The target is a FadR/GntR family transcriptional regulator from Megamonas.

Target sequence: MVDKAIFKEIGSKSVVEKIVDNIVNAIIEGELKPGDKIPTETQLCETMNVGRNSVREAIKILVAYGVLIIKRAEGTFVSKGYNNKMLYPVLYGIILQENAANQVIELRKILDDGVLHLVIEKMRYKYELEPARKIIEDLRVDIEKNGADAKKIFAADIAFHNALLEITENDLLRGIGSYVNQITKKTRIEAIRKFIENDDVARFFKLHEEVLDILESKSVEKIDDAIKEHYIYWSTVK

Starting binder sequence: SENFAEVVLEFHVDQDFDEDDFEDLVFFIDELLRLVEEKNPSGKKKYFREVRMYAEKYKAIAEKKLEEKREERRRRQ

Predicted starting complex, target first:
């Protein structure tokens, strides 16, 4: 079943890390495909010349990251699709960096810029923008009736960007984009409060309408500046 | 707090997770704690002490929620 040439001897890294790397590399190189059953713990121990506890720990790591899925009574399988656990390794790197919050905000801005480019490429009809347009229109009506509320504005902001992500028809981008939006919630709400504090809520609407106008007219040259203006109050530095 | 660990971990413990998801979250936090030790073996770096503090706080919350899900499953069996 498993070719010894695929799984190699362990070098200077911890044994568990080396097992993880070997399984991941087999997937990257196409030796293990989405949906494939991986070798049993016994087979991995024999092939890689490693102990049973190390194999179990490596499998636990890969299951926790959504790379592998255990199906009870059937074995362990390579995951078929995206899930948020696949981003956990990235989250370790982000959490362990001082100033990580600013870097995540920058990442979201870069992703949103790319999302606008991809929407313009993929969008076939202007009516595909109507879900995003309706979100902003419904928020305007609510604020006129009930007053500005940072949490409601944030929820509409997230829904707006998720609606744009849907148009991209890119499942990986939708997953990553939605997740990044969720983990930036606290800092984004604080930025939205600045629209309210500065009596600038009308500008929030104008900035979202400008994005829709750019997408409708396919004005790719305006995207970079629009994203900068869209996030005018968003920084972790006061 | 300005520490990103708090933001990320608070978000995750507040999710409507099932038992398996909370098990995976606890595993994620344990790995984070291991990485903090690797980055801050002396214990002197303030940022990593704060990351450890939040990781330990939210691990306790996740473990409590995990046990609640396990009790729910046992009652339905």
């Amino acid at each position: 079943m498993v070719d010894k040439a695929i799984f190699k001897e362990i070098g200077s890294k911890s044994v568990v890390e080396k097992i993880v790397d070997n399984i991941v590399n087999a997937i990257i190189e196409g030796e293990l495909k989405p949906g494939d059953k991986i070798p049993t713990e016994t087979q991995l121990c024999e092939t890689m010349n490693v102990g049973r506890n190390s194999v179990r720990e490596a499998i636990k790591i890969l299951v926790a990251y959504g790379v592998l899925i255990i199906k009870r009574a059937e074995g362990t399988f390579v995951s078929k699709g995206y899930n948020n656990k696949m981003l956990y390794p990235v989250l370790y790197g982000i959490i362990l960096q001082e100033n990580a919050a600013n870097q995540v905000i920058e990442l979201r801005k870069i992703l949103d810029d790319g999302v606008l480019h991809l929407v313009i490429e993929k969008m076939r009809y202007k009516y595909e923008l109507e879900p995003a347009r309706k979100i902003i229109e419904d928020l305007r009506v609510d604020i006129e009736k009930n007053g500005a509320d940072a949490k409601k504005i944030f929820a509409a902001d997230i829904a707006f960007h998720n609606a744009l992500l849907e148009i991209t028809e890119n499942d990986l981008l939708r997953g990553i984009g939605s997740y990044v939006n969720q983990i930036t919630k606290k800092t984004r709400i604080e930025a939205i409060r600045k629209f309210i504090e500065n009596d600038d809520v009308a500008r929030f609407f104008k900035l979202h309408e400008e994005v829709l106008d750019i997408l409708e007219s396919k004005s790719v040259e305006k995207i970079d500046d629009a994203i900068k203006e869209h996030y005018i109050y968003w920084s972790t530095v006061k | 707090s300005e520490n990103f660990a708090e933001v990320v971990l608070e978000f995750h413990v507040d999710q409507d997770f099932d038992e398996d998801d909370f098990e995976d979250l606890v595993f994620f936090i344990d790995e984070l704690l291991r990485l903090v030790e690797e980055k801050n073996p002396s214990g002197k770096k303030k940022y990593f002490r704060e990351v450890r503090m939040y990781a330990e706080k939210y691990k306790a919350i996740a473990e409590k929620k995990l046990e609640e899900k396990r009790e729910e499953r046992r009652r339905r069996q």

Every structure and binding effect described here was computed rather than measured.

## Round 1: position 24

Mutating binder Asp24 to Ser improved predicted binding and set the running best. This helix 2 residue gave up a salt bridge to target Lys85 but still rested against Lys85 and Ala64. The smaller side chain may have let the helix settle better, since binder Phe27 gained contact with target Tyr65, and binder Glu19 paired with target Arg72.

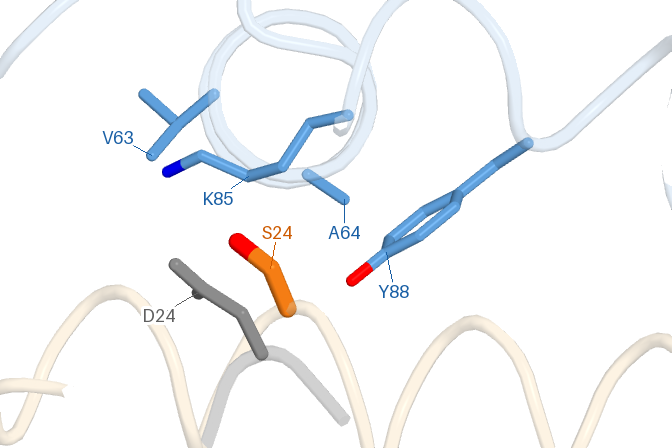
Binder Asp24 (gray) to Ser (orange), with target Val63, Ala64, Lys85 and Tyr88 in blue. Each close-up shows one of several predicted models, with close polar atoms joined by dashes; the discussion ignores those that don't recur across predictions.

## Round 2: positions 12 and 24

Binder His12 to Ile with Ser24 to Thr sharply reduced predicted binding and was not kept. Isoleucine cannot supply the hydrogen bond that His12, in helix 1, made to target Tyr179. However, the complex could not be modelled reliably, leaving the cause open.

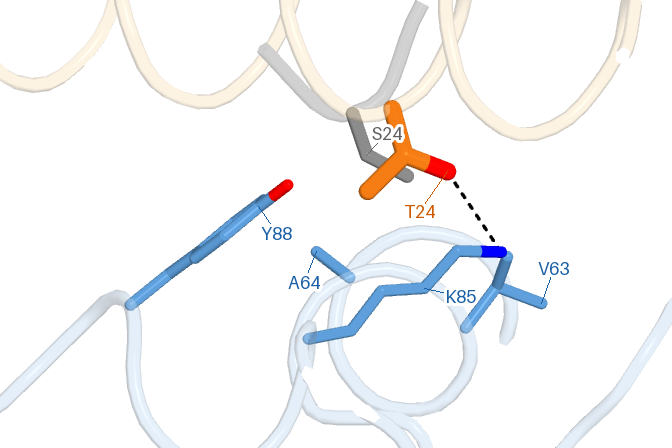
Binder Ser24 to Thr, beside target Ala64 and Lys85.

## Round 3: positions 4 and 28

With binder Phe4 to Tyr and Phe28 to Ile, the modelled interaction got weaker, and the running best stood. Tyr4 kept the same neighbours in the target. In helix 2, Ile28 traded target Leu91 and Ile95 for Ala64 and Tyr65, possibly a poor exchange, although the extra hydroxyl at position 4 could also have mattered.

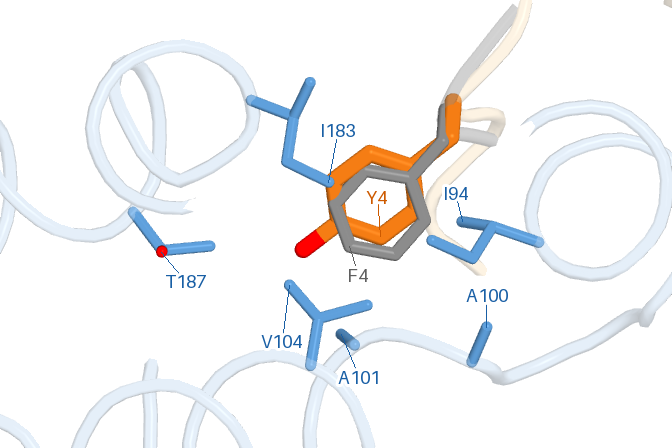
Binder Phe4 to Tyr, among target Ile94, Ala100, Ala101 and Val104.

## Round 4: positions 11 and 47

Binder Phe11 to Leu with Tyr47 to Gly was predicted to diminish binding and was set aside. Leu11 retained target Gln182 but lost Tyr179. In helix 3, glycine removed a hydrogen bond to the target's Ile95 backbone and packing against Leu96, Gln97 and Glu98, plausibly the greater loss.

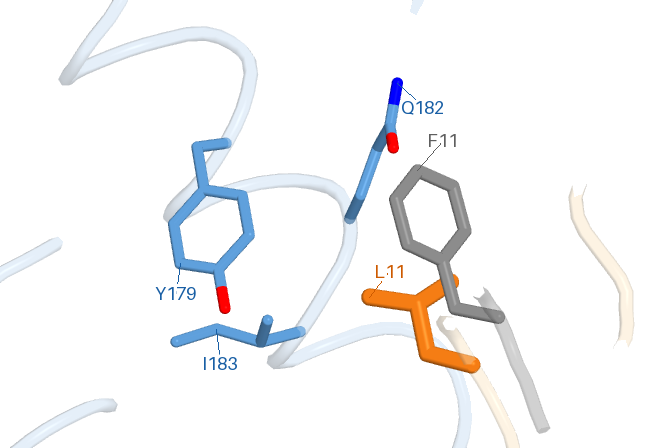
Binder Phe11 to Leu, near target Tyr179, Gln182 and Ile183.

## Round 5: positions 12 and 42

Binder His12 to Leu and Ser42 to Asp left predicted binding essentially unchanged, and neither was adopted. Leu12 still lay against target Tyr88 and Tyr179, suggesting that the hydrogen bond to Tyr179 was dispensable here. Position 42, in a binder loop, made no lasting contact before or after.

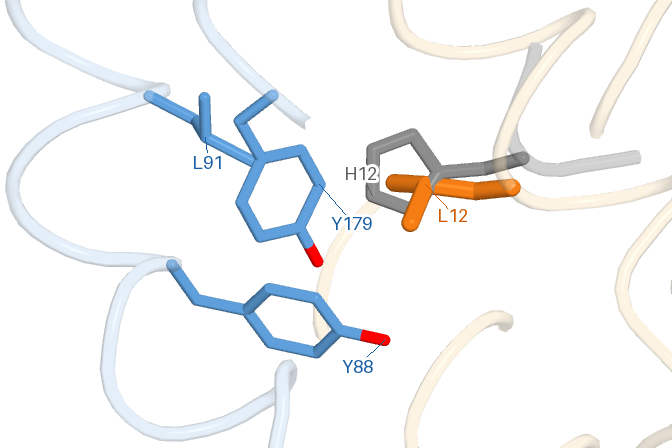
Binder His12 to Leu, with target Tyr88, Leu91 and Tyr179.

## Round 6: positions 21 and 48

Changing binder Asp21 to Ser and Phe48 to Ile reduced predicted binding, so both were dropped. Neutral serine lost the salt bridge to target Lys85, whereas Ile48 still met target Leu96. The missing charge pair is a reasonable explanation, though packing also shifted elsewhere.

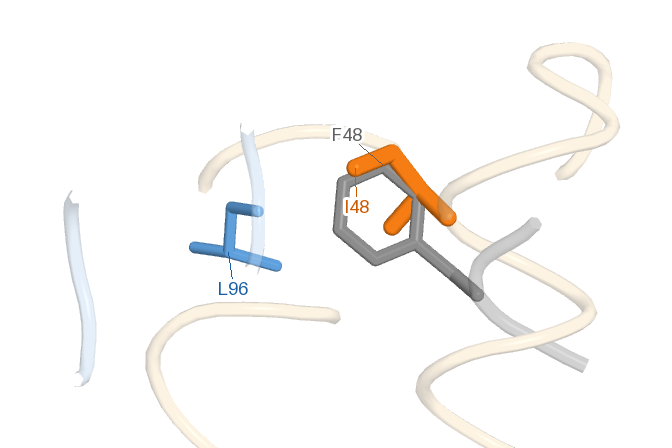
Binder Phe48 to Ile, beside target Leu96.

## Round 7: positions 4 and 20

Binder Phe4 to Met with Asp20 to Gln was predicted to boost binding, and both entered the running best. Flexible methionine kept target Ile94 and Ala101 while exchanging Ala100 and Val104 for Ile95 and Ile183. In helix 2, Gln20 replaced a salt bridge to target Arg72 with packing against Val63 and Ile70 and a hydrogen bond to the Ile70 backbone. Either mutation could have supplied the gain.

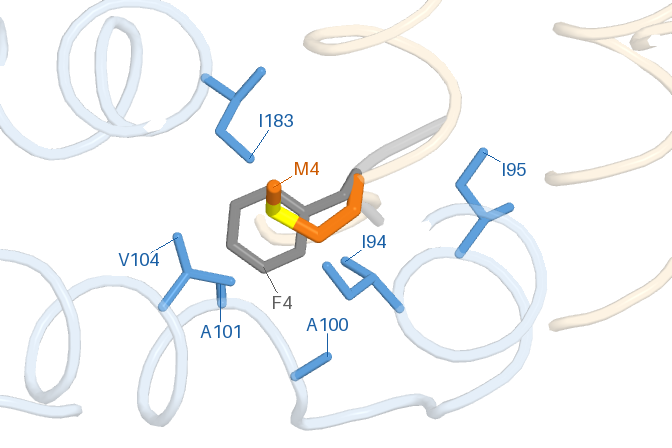
Binder Phe4 to Met, among target Ile94, Ile95, Ala101 and Ile183.

## Round 8: position 28

Binder Phe28 to Arg made the modelled interaction much weaker and was rejected. Arginine hydrogen-bonded to the target's Ala64 backbone and stayed against Tyr88 and Tyr92, but lost Leu91 and Ile95. A charged group probably suited this hydrophobic patch poorly.

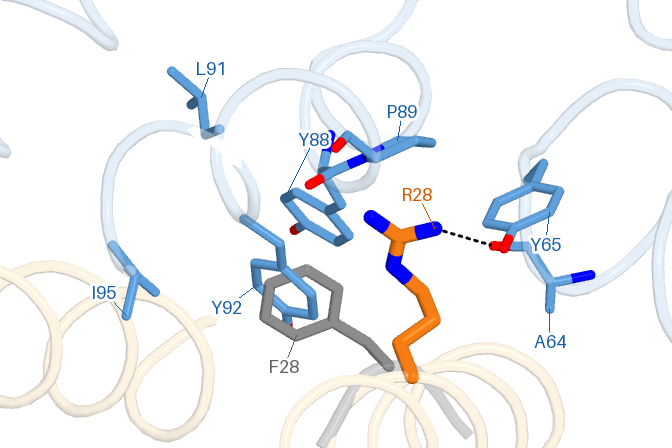
Binder Phe28 to Arg, with target Ala64, Tyr88, Leu91, Tyr92 and Ile95.

## Round 9: positions 12 and 20

After binder His12 to Phe and Gln20 to Asp, predicted binding was greatly reduced, and neither was kept. Phe12 added contact with target Leu91. Asp20 regained target Arg72 but surrendered Val63 and Ile70, including the backbone hydrogen bond. This hinted at the value of glutamine, although the larger ring at position 12 may have contributed.

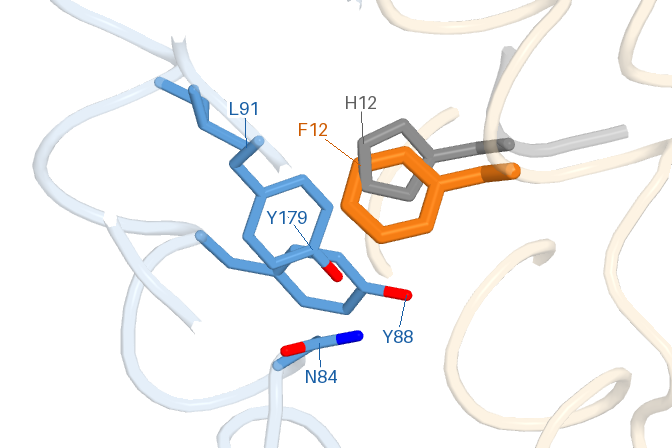
Binder His12 to Phe, near target Tyr88, Leu91 and Tyr179.

## Round 10: positions 8 and 51

Binder Val8 to Leu with Val51 to Tyr was predicted to diminish binding severely, so the valines stayed. From helices 1 and 3, both had touched target Ile95. Larger side chains might have crowded it, but no dependable model of the complex emerged to test that idea.

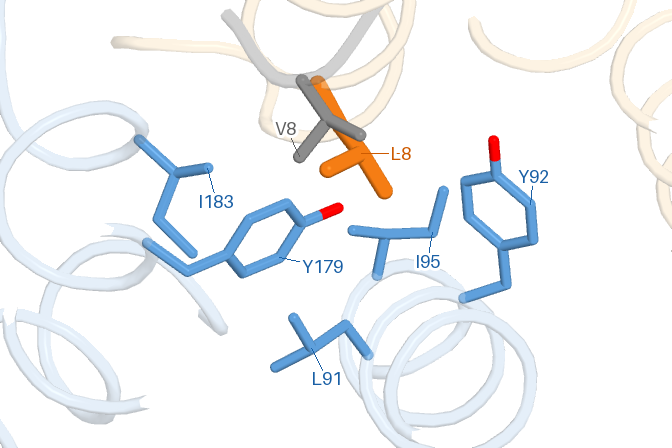
Binder Val8 to Leu, among target Leu91, Ile95 and Ile183.

## Round 11: positions 11 and 48

With binder Phe11 to Leu and Phe48 to Leu, the modelled interaction got stronger, giving a new running best. Leu11 this time held both target Tyr179 and Gln182, while Leu48 only grazed target Leu96. These contacts did not explain the gain, but the result made Gly47 the likelier liability in round 4.

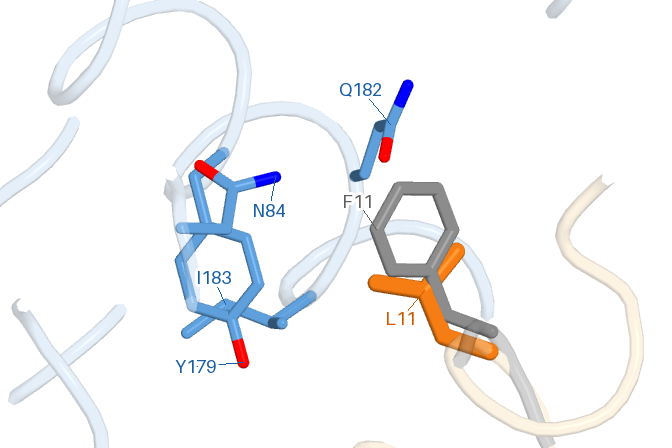
Binder Phe11 to Leu, with target Asn84, Tyr179, Gln182 and Ile183.

## Round 12: position 28

Binder Phe28 to Trp reduced predicted binding and was not retained. The larger ring reached target Ala64, Tyr65 and Pro89 but left Leu91 and Ile95. Isoleucine and arginine had lost the same two partners, suggesting that reaching them mattered more than adding neighbours.

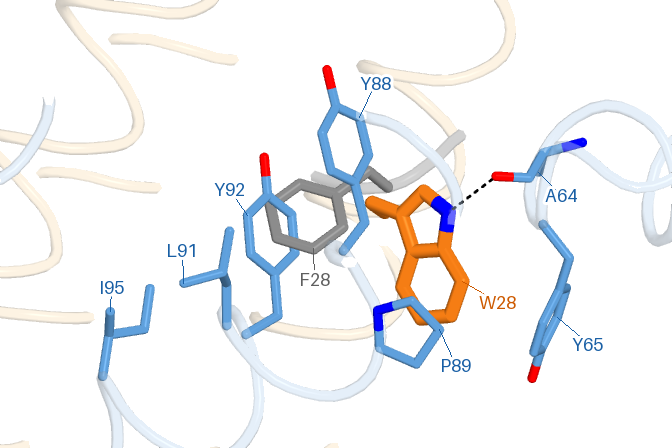
Binder Phe28 to Trp, among target Ala64, Tyr65, Pro89, Leu91 and Ile95.

## Round 13: positions 11 and 12

Binder Leu11 to Phe with His12 to Leu weakened the modelled interaction, leaving the running best in place. Position 11 kept its partners, while Leu12 lost hydrogen bonds to target Tyr88 and Tyr179 and touched only Tyr88. Because Leu12 had been tolerated in round 5, either the returning phenylalanine or the changed surroundings may have been responsible.

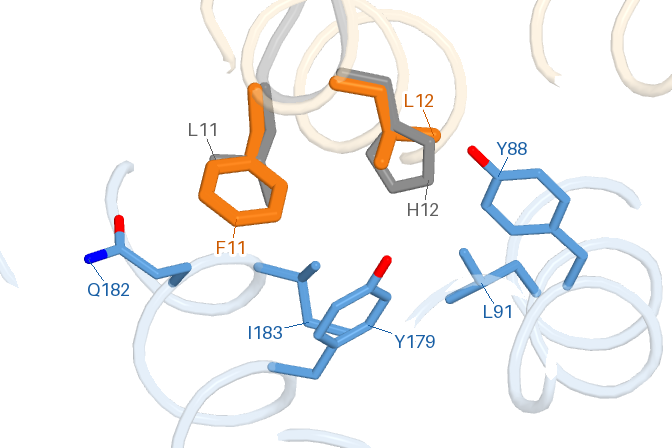
Binder Leu11 to Phe and His12 to Leu, near target Tyr88, Tyr179 and Gln182.

## Round 14: positions 20 and 24

Mutating binder Gln20 to Tyr and Ser24 to Leu greatly reduced predicted binding, and both were discarded. Tyr20 lost the hydrogen bond to the target's Ile70 backbone. Leu24 touched more of the target, yet binder Phe27 lost target Lys60, Ile61 and Ala64, as though the added bulk had displaced helix 2.

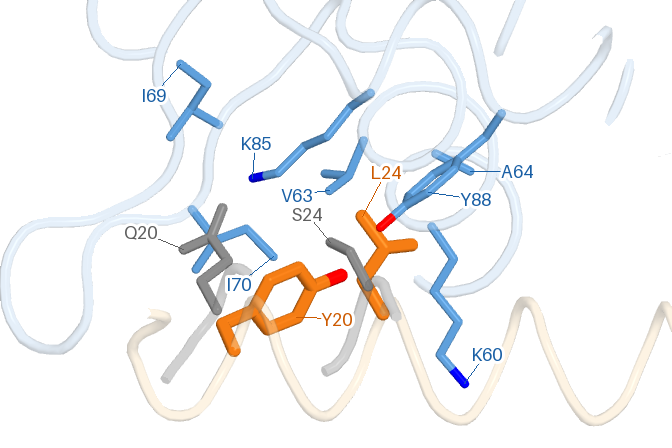
Binder Gln20 to Tyr and Ser24 to Leu, with target Val63, Ala64, Ile70 and Lys85.

## Round 15: positions 47 and 51

Binder Tyr47 to Val with Val51 to Ile made the modelled interaction far weaker and was not carried forward. Ile51 added target Leu96, but Val47 made no stable contact. Valine was probably too short to span the distance that tyrosine had covered.

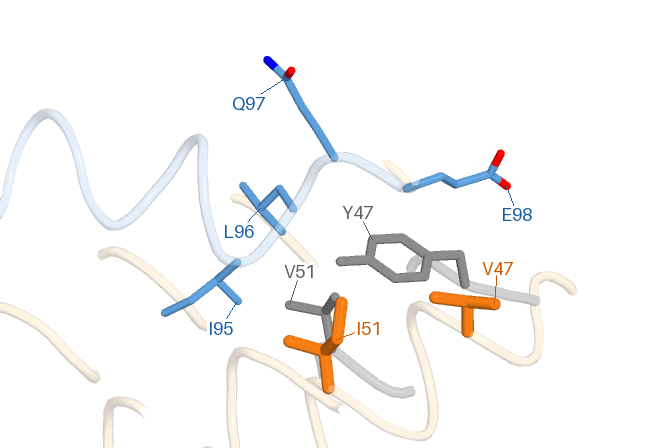
Binder Tyr47 to Val and Val51 to Ile, beside target Ile95, Leu96, Gln97 and Glu98.

## Round 16: position 47

Binder Tyr47 to Ile was predicted to diminish binding steeply, so tyrosine remained. Isoleucine touched only target Glu98, losing Leu96, Gln97 and the hydrogen bond to the Ile95 backbone. This single mutation isolated the importance of Tyr47, which likely came from its long ring and terminal hydroxyl.

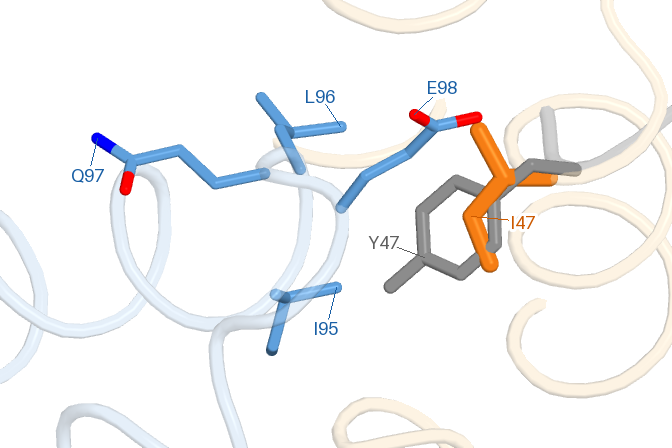
Binder Tyr47 to Ile, beside target Ile95, Leu96, Gln97 and Glu98.

## What the predictions favor

The overall best design came from round 11, with predicted binding greatly improved over the start. It carried Phe4 to Met, Phe11 to Leu, Asp20 to Gln, Asp24 to Ser and Phe48 to Leu.

Final binder sequence: SENMAEVVLELHVDQDFDEQDFESLVFFIDELLRLVEEKNPSGKKKYLREVRMYAEKYKAIAEKKLEEKREERRRRQ

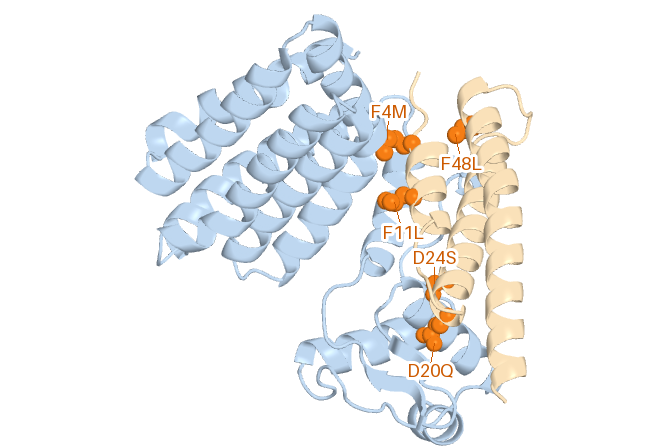
The final complex, with the target pale blue, the binder pale orange and side chains differing from the start as orange spheres.

The predictions favor a binder that covers the target's hydrophobic stretch from Tyr88 to Leu96. The clearest preferences are binder Phe28, whose ring reaches target Leu91 and Ile95, and binder Tyr47, which hydrogen-bonds to the target backbone. Binder Val8, Leu32, Leu35 and Val51 complete that surface, while a small serine at position 24 appears to help Phe27 sit against the neighbouring target helix.

On the less direct evidence of paired mutations, the predictions also favor nonpolar Met4, Leu11 and Leu48 in the binder, Gln20 for bonding to the target's Ile70 backbone, and an acidic Asp21 facing target Lys85. Binder His12 suits target Tyr88 and Tyr179, though leucine was tolerated once. The changes to avoid are charge or a different shape at position 28, shorter side chains at 47 and, more tentatively, extra bulk at 8, 20, 24 and 51.